# Fitting an antibody to the helical face of a thioredoxin

The binder, an antibody Fv, covers two helices, nearby loops and the end of a strand on thioredoxin from Jeotgalibacillus. Every structure and binding effect described here is computed rather than measured.

Target: MVQITANQFYDQMKLMDQPVVLKFSADWCSGCRQIAPVAEAVSEEYSDSVKFYEVNVDQEPELAEQFGVMSLPTFIAFKDGEETGREVAPSASEDTLKAFIKNFTK

Starting design: VH: EVQLVQSGPELKKPGASVKVSCKASGYTFTKHFMNWVRQAPGQGLEWMGWISVSRDKPTYADDFKGRFVFSLDTSVSTAYLQISSLKAEDTAVYYCERGMILENWGQGTLVTVSS VL: DIQVTQSPSSLSASVGDRVTITCITSTDGDAGGNWYQQKPGKVPKLLISGASNLRPGVPSRFSGSGSGTDFTLTISSLQPEDVATYYCLQAHNGLSTFGQGTKVEIK

The predicted pose of the binder on its target:
Amino acid sequence: MVQITANQFYDQMKLMDQPVVLKFSADWCSGCRQIAPVAEAVSEEYSDSVKFYEVNVDQEPELAEQFGVMSLPTFIAFKDGEETGREVAPSASEDTLKAFIKNFTK
Amino acid sequence: EVQLVQSGPELKKPGASVKVSCKASGYTFTKHFMNWVRQAPGQGLEWMGWISVSRDKPTYADDFKGRFVFSLDTSVSTAYLQISSLKAEDTAVYYCERGMILENWGQGTLVTVSS
Amino acid sequence: DIQVTQSPSSLSASVGDRVTITCITSTDGDAGGNWYQQKPGKVPKLLISGASNLRPGVPSRFSGSGSGTDFTLTISSLQPEDVATYYCLQAHNGLSTFGQGTKVEIK
């Protein structure tokens, strides 16, 4: 999953060409490490229709502040420049992440 | 529906200041950015910069660092552009526009600087 | 800042003509290929996003293409209501830059 800076994210949102999912994480976050393989598998399955990016909150604290991210991992979906939904600290389940994608990127 | 309603036209003398307002409705004001765009008479569009509403943090394009200040009053869902030490070349229509996307435009505010 | 240059700066064509406007940037941006239409006396309107994505409600005679530093807006059959100035937009490092505009008129 590609890591992204705040400025790169803002420029990508100006394209308005595909839905975007941001995964907010940190190196110290054990829940983030547990869900990482599941998130990678799901992101590859939907890569043709959804852009997936990872935000390291220690490297991009301003982006976490911008979207009010209080817990990790957090997944936020965007379409046409607007947040459509989020999952806060979801279970490490493909079914949970696939449901999130289906609900908030179409 | 998203609406951006800007303040009315301004006639100013060189050296004065002006403050243009942009009142937003139809969306969550604090979840978006507000952009400012200038268009001098007969000229093209110039992106001046934007302000993160949730962080109250402006970013200016290089040509607009200095006399141009973006600000907010979130209690009334309003963004402001202030221009100090007005010059004749500041004569233009100033647009606000919502969000990370450049799709929802205010009606524009004509500022005329003339002695 | 990135430089964005449109060609031509103006053109005059007949109804039904194919019109092509190009947009060249000085370096690869983070994002580009948005096209705006501004009719006389009106606010700008987004026509094309992400180089080729036609926005809802925009006539299908408008199309966009390109990537990297080169972007093109095409009007397959010019109509009287297409009289406007057209702008491309490029984004780089969280900053946006419009091209200088292309004025399209009917002969």

Binder residues carry H: for the heavy chain or L: for the light chain, and target residues have no prefix. Numbering runs sequentially along each chain, not by an antibody scheme.

## The light chain around D11

In what direction, if any, do S to D at position L:49, G to V at L:94 and L to I at L:95 move predicted binding? L:S49 hydrogen-bonds to the L15 backbone, the L:G94 backbone bonds to D11, and L:L95 grazes D11 and K14.

Steeply downward, with no reliable placement on the target. Valine may crowd D11, though any of the three could be responsible.

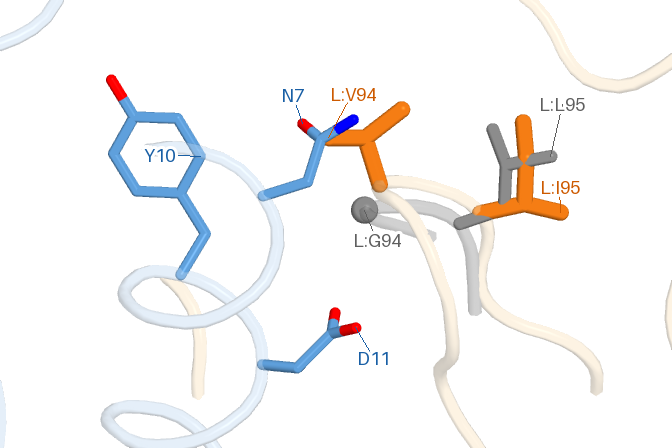
Mutations to L:V94 and L:I95 near N7, Y10 and D11, with old side chains gray, new ones orange and target residues blue. Dashes in these pictures mark polar contacts in a single prediction; the discussion ignores those that don't recur across predictions.

What is the predicted effect of D to E at position L:30 with G to F at L:94? L:D30 lies against the similarly charged D11 and bonds through its backbone to Q12, while the glycine holds D11.

Strongly negative, and the complex becomes uncertain. Glutamate keeps the negative charge, and a ring probably fits poorly where glycine approaches so closely.

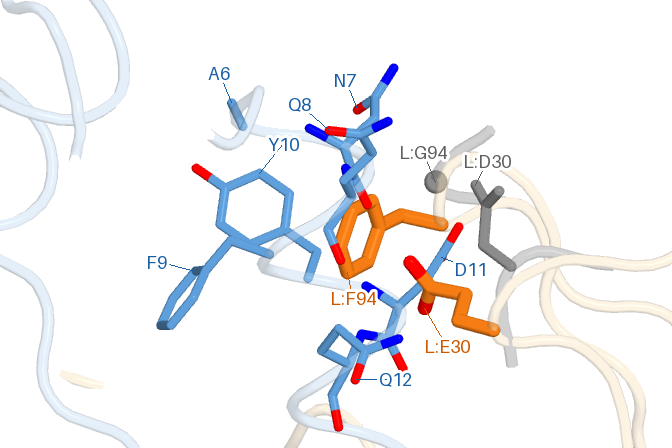
Mutations to L:F94 and L:E30 near N7, D11 and Q12.

Does predicted binding improve with G to K at position L:50, N to L at L:93 and G to E at L:94? The original residues all make backbone hydrogen bonds: L:G50 to L15, L:N93 to N7 and D11, and L:G94 to D11.

No, it declines sharply, without a dependable pose. Every design so far replaces L:G94, which suggests the glycine matters, although none changes it alone.

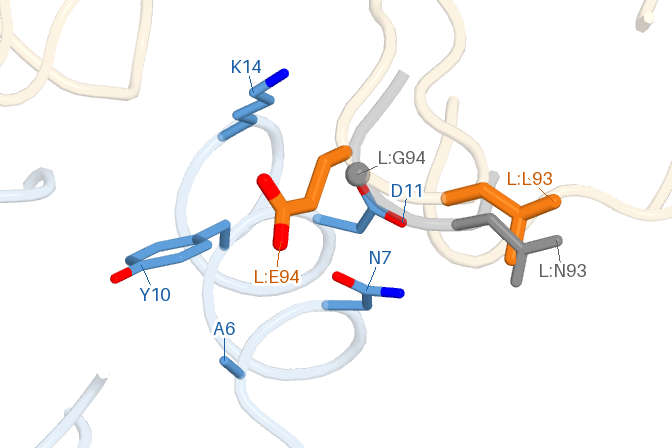
Mutations to L:E94 and L:L93 near N7, D11 and K14.

## The helix end and the loop around D80

Where does I to L at position H:101, with E to T at H:103, land relative to the running best? The isoleucine rests against M16 and D80, and the glutamate brushes M16.

Far below it in the prediction, with no settled placement. Leucine is similarly hydrophobic, so isoleucine's shape may matter, unless threonine is the cause.

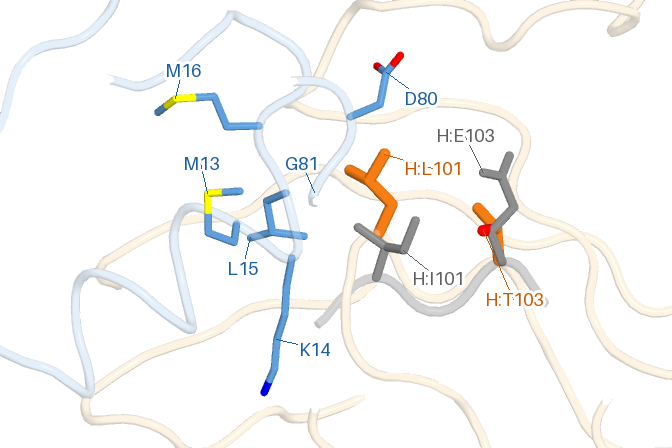
Mutations to H:L101 and H:T103 near K14, M16 and D80.

True or false: N to D at position L:34 with S to G at L:96 leaves predicted binding about equal? L:N34 hydrogen-bonds to the backbone of K14, and L:S96 also bonds to that lysine.

False; the design is predicted to bind far worse, and its pose is unclear. Both mutations remove a side-chain hydrogen-bond donor, plausibly loosening the hold on K14.

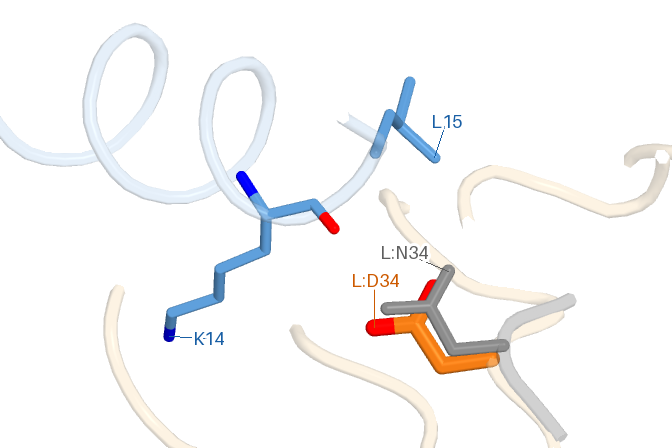
The mutation to L:D34 beside K14 and L15.

Does E to K at position H:103, where glutamate only skims M16, make a weaker binder?

Not weaker; it is predicted to be stronger and replaces the starting design as the running best. Lysine forms a salt bridge with D80, and a positive charge probably suits this acidic patch.

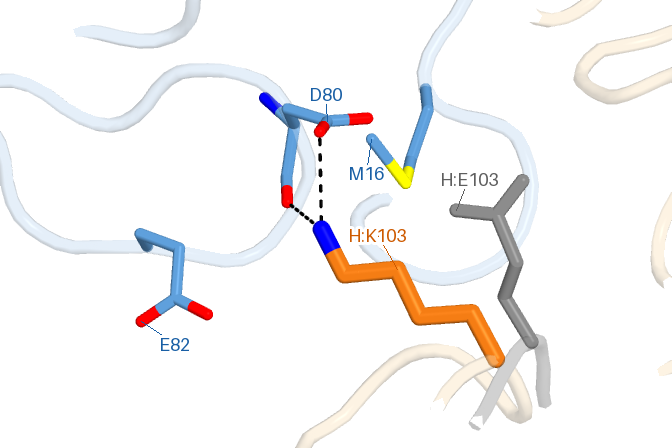
The mutation to H:K103 near M16, D80 and E82.

Which way, if any, does predicted binding move with G to A at position L:32, N to P at L:53 and H to Y at L:92? L:N53 sits against D17, while L:G32 grazes L15 and L:H92 grazes D11.

Downward. The L:Y92 backbone bonds to D11 and L:D30 gains Q8, but proline scarcely reaches D17, and H:S54 loses its bond to the Q66 backbone. The losses may outweigh the gains.

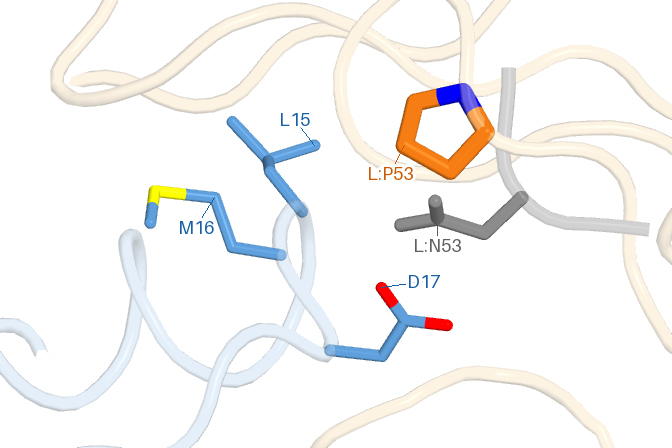
The mutation to L:P53 near L15, M16 and D17.

What is the predicted effect of M to I at position H:34, M to F at H:100 and S to L at L:49? In the running best, H:M34 has no lasting target contact, H:M100 meets F9, M13, F78 and G81, and L:S49 brushes L15.

Positive, and all three mutations are carried forward. H:F100 lies against Y10, M13, K14 and G81, L:L49 covers L15, M16 and D17, and H:I34 stays out of contact. H:R55 gains hydrogen bonds to Y10 and Q66, while L:D30 loses its bond to Q12. Better hydrophobic packing is a likely reason, though no single mutation can be credited.

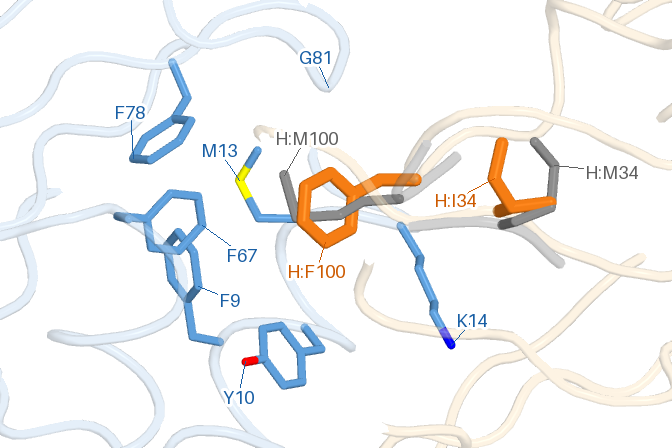
Mutations to H:F100 and H:I34, shown with Y10, M13, K14 and G81.

## Across the two helices

Compared with the running best, does predicted binding improve with S to Q at position H:54, A to I at L:31 and L to Q at L:89? H:S54 hydrogen-bonds to the backbone and side chain of Q66, L:A31 touches L15, and L:L89 grazes it.

No, it declines greatly, and the binder sits differently. H:Q54 rests on Q66, L:I31 meets W28 and S71, and L:Q89 loses contact. Larger or more polar groups beside L15 may disfavor the original arrangement.

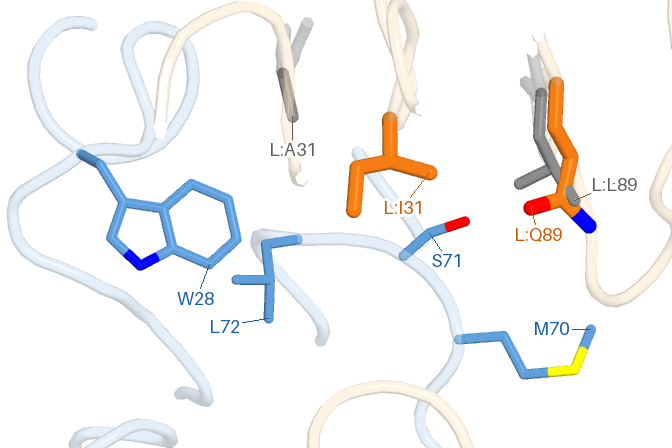
Mutations to L:I31 and L:Q89, shown with W28, M70, S71 and L72.

Where does G to M at position L:29, a site with no persistent target contact, land relative to the running best?

On par in predicted binding, so it is not kept. Methionine also fails to engage, which probably explains the tie. H:R55 trades its hydrogen bonds to Y10 and Q66 for a salt bridge with E65.

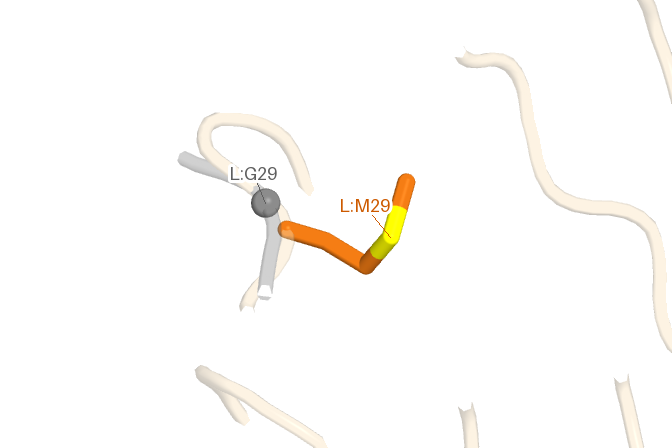
The mutation to L:M29, with no target residue near enough to draw.

True or false: a design with S to A at position H:52 and A to F at L:91 binds about as well as the running best? H:S52 hydrogen-bonds to Q66, and L:A91 nestles among D11, K14 and L15.

False; predicted binding is far worse, with no trustworthy pose. Alanine lacks serine's hydroxyl, and phenylalanine may overfill the space at L:91.

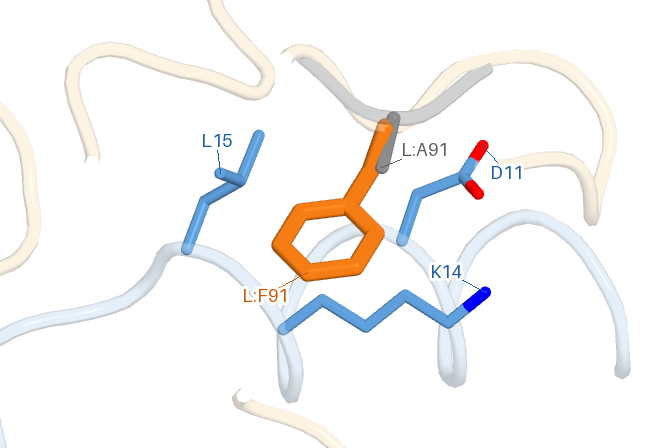
The mutation to L:F91 beside D11, K14 and L15.

Is the binder weaker with N to D at position L:34, L to N at L:49 and H to K at L:92? L:N34 bonds to the K14 backbone, L:L49 covers L15 through D17, and L:H92 skims D11.

Yes, it is predicted to be much weaker and cannot be placed reliably. Aspartate at L:34 again accompanies a steep fall, but losing leucine's nonpolar surface could also contribute.

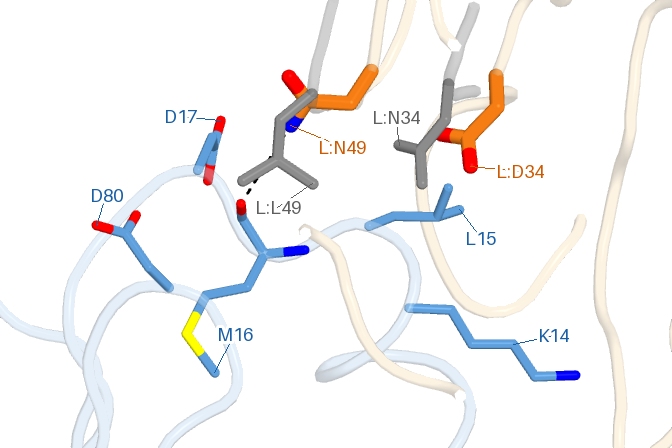
Mutations to L:N49 and L:D34 near K14, L15, M16 and D17.

In what direction, if any, do A to L at position L:91 and H to K at L:92 move predicted binding? The alanine contacts D11, K14 and L15, while the histidine hardly reaches D11.

Far downward, leaving the pose unresolved. Both larger residues tried at L:91 fare badly, suggesting a tight space, although L:K92 also appears in both this design and the previous one.

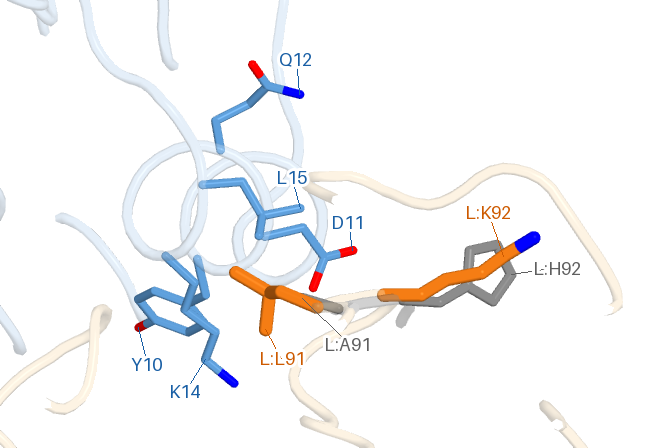
Mutations to L:L91 and L:K92 near D11, K14 and L15.

## The heavy chain between Q66 and E82

What is the predicted effect of F to L at position H:100 with K to E at H:103? The ring touches Y10, M13, K14 and G81, and the lysine now pairs with E82.

Strongly negative. Leucine retains only M13, glutamate makes no lasting contact, and H:R55 loses its bond to Y10. Reduced packing and the reversed charge probably both cost something.

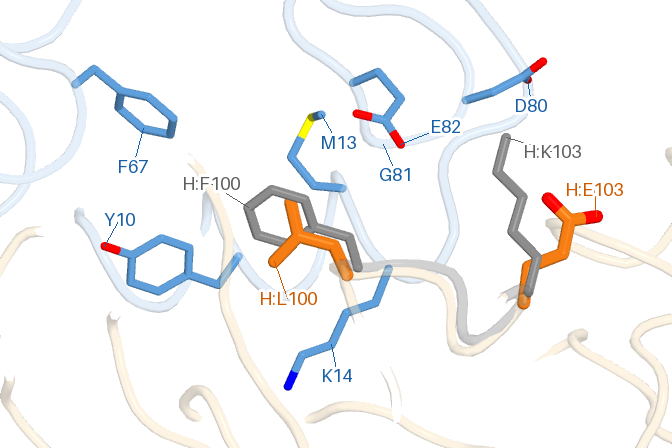
Mutations to H:L100 and H:E103 near Y10, M13, D80 and E82.

Does predicted binding improve with S to T at position H:54 and R to Q at H:98? The serine hydrogen-bonds to Q66, and the arginine forms a salt bridge with E82.

Yes, it improves, and this becomes the running best. Threonine keeps a bond to Q66 and adds packing there, perhaps through its methyl group. Glutamine only grazes E82, and contacts of H:F100 with G81, L:A31 with L15 and L:L49 with D17 disappear. The contacts do not fully explain the gain.

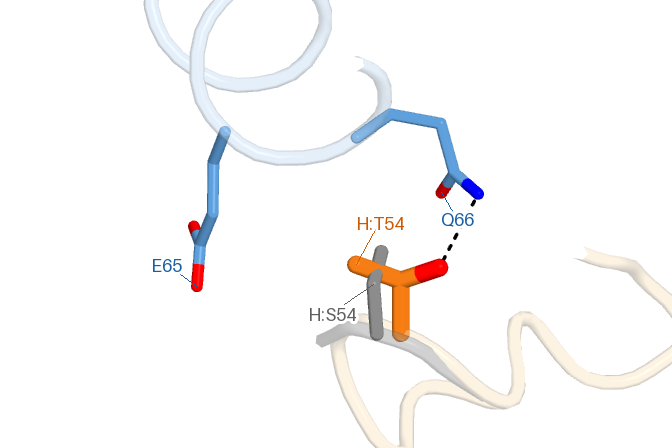
The mutation to H:T54 beside E65 and Q66.

Where does K to D at position H:31, with L to Q at L:89, land relative to the running best? The lysine lightly touches Q66, as the leucine does L15.

Far below it in the prediction, and in a different pose. H:D31 lies against the similarly charged E62, and L:Q89 loses contact. Both designs containing L:Q89 change pose, hinting that leucine supports the original one.

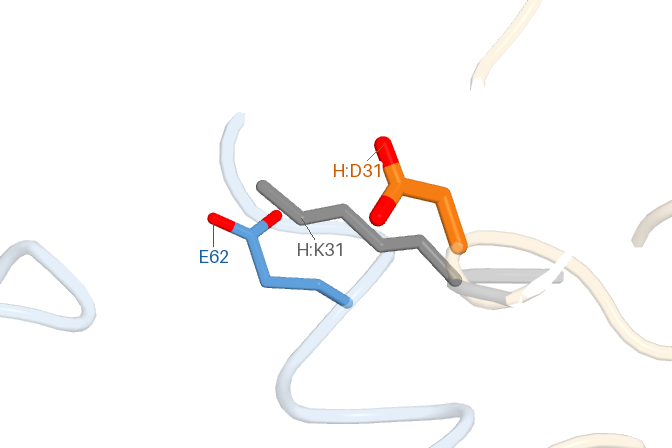
The mutation to H:D31 beside E62.

True or false: I to S at position H:101, where isoleucine now rests against K14 and D80, leaves predicted binding about equal?

False; it is predicted to be far worse. Serine hydrogen-bonds to E82, and L:A31 and L:N34 gain contact with L15, but H:F100 and L:A91 both lose K14. Isoleucine's nonpolar bulk probably helps organize its neighbors' packing.

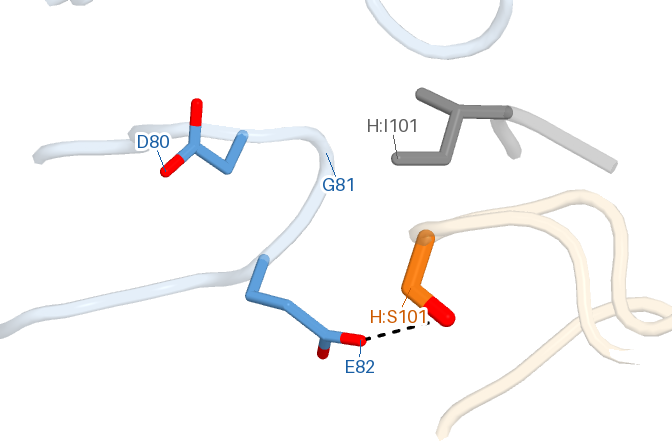
The mutation to H:S101 near D80, G81 and E82.

## The whole interface

The overall best design carries H:I34, H:T54, H:Q98, H:F100, H:K103 and L:L49, and is predicted to bind far better than the start.

Final design: VH: EVQLVQSGPELKKPGASVKVSCKASGYTFTKHFINWVRQAPGQGLEWMGWISVTRDKPTYADDFKGRFVFSLDTSVSTAYLQISSLKAEDTAVYYCEQGFILKNWGQGTLVTVSS VL: DIQVTQSPSSLSASVGDRVTITCITSTDGDAGGNWYQQKPGKVPKLLILGASNLRPGVPSRFSGSGSGTDFTLTISSLQPEDVATYYCLQAHNGLSTFGQGTKVEIK

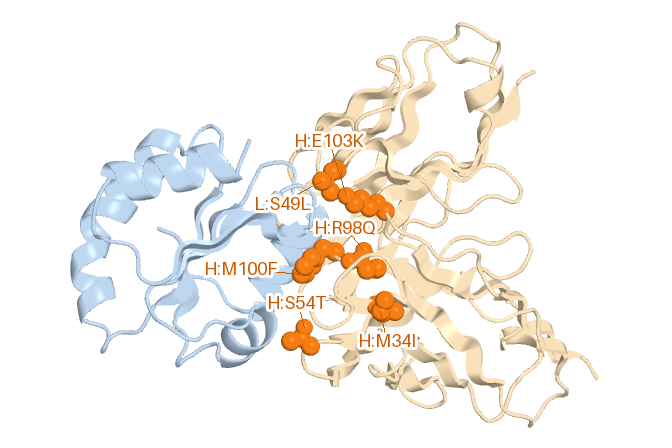
The final complex, with the target pale blue, the binder pale orange and side chains that differ from the start as orange spheres.

The predictions favor a hydrophobic center: an aromatic ring at H:100 against Y10, M13 and K14, isoleucine at H:101 against K14 and D80, and leucine at L:49 over L15 and M16. H:F33 and H:W50, never varied, also cover Y10.

Around that center, they favor small hydroxyl side chains at H:52 and H:54 for Q66, and neutral hydrogen-bonding groups at L:34 and L:96 for K14 and at L:53 for D17. H:R55 and L:R55 pair with E62 and D80, respectively. Lysine is preferred to glutamate at H:103, although its salt bridge is not among the final design's main contacts.

They disfavor serine at H:101 and, on evidence from combined mutations only, replacing L:G94, enlarging L:A91, or introducing aspartate at L:34 or glutamine at L:89.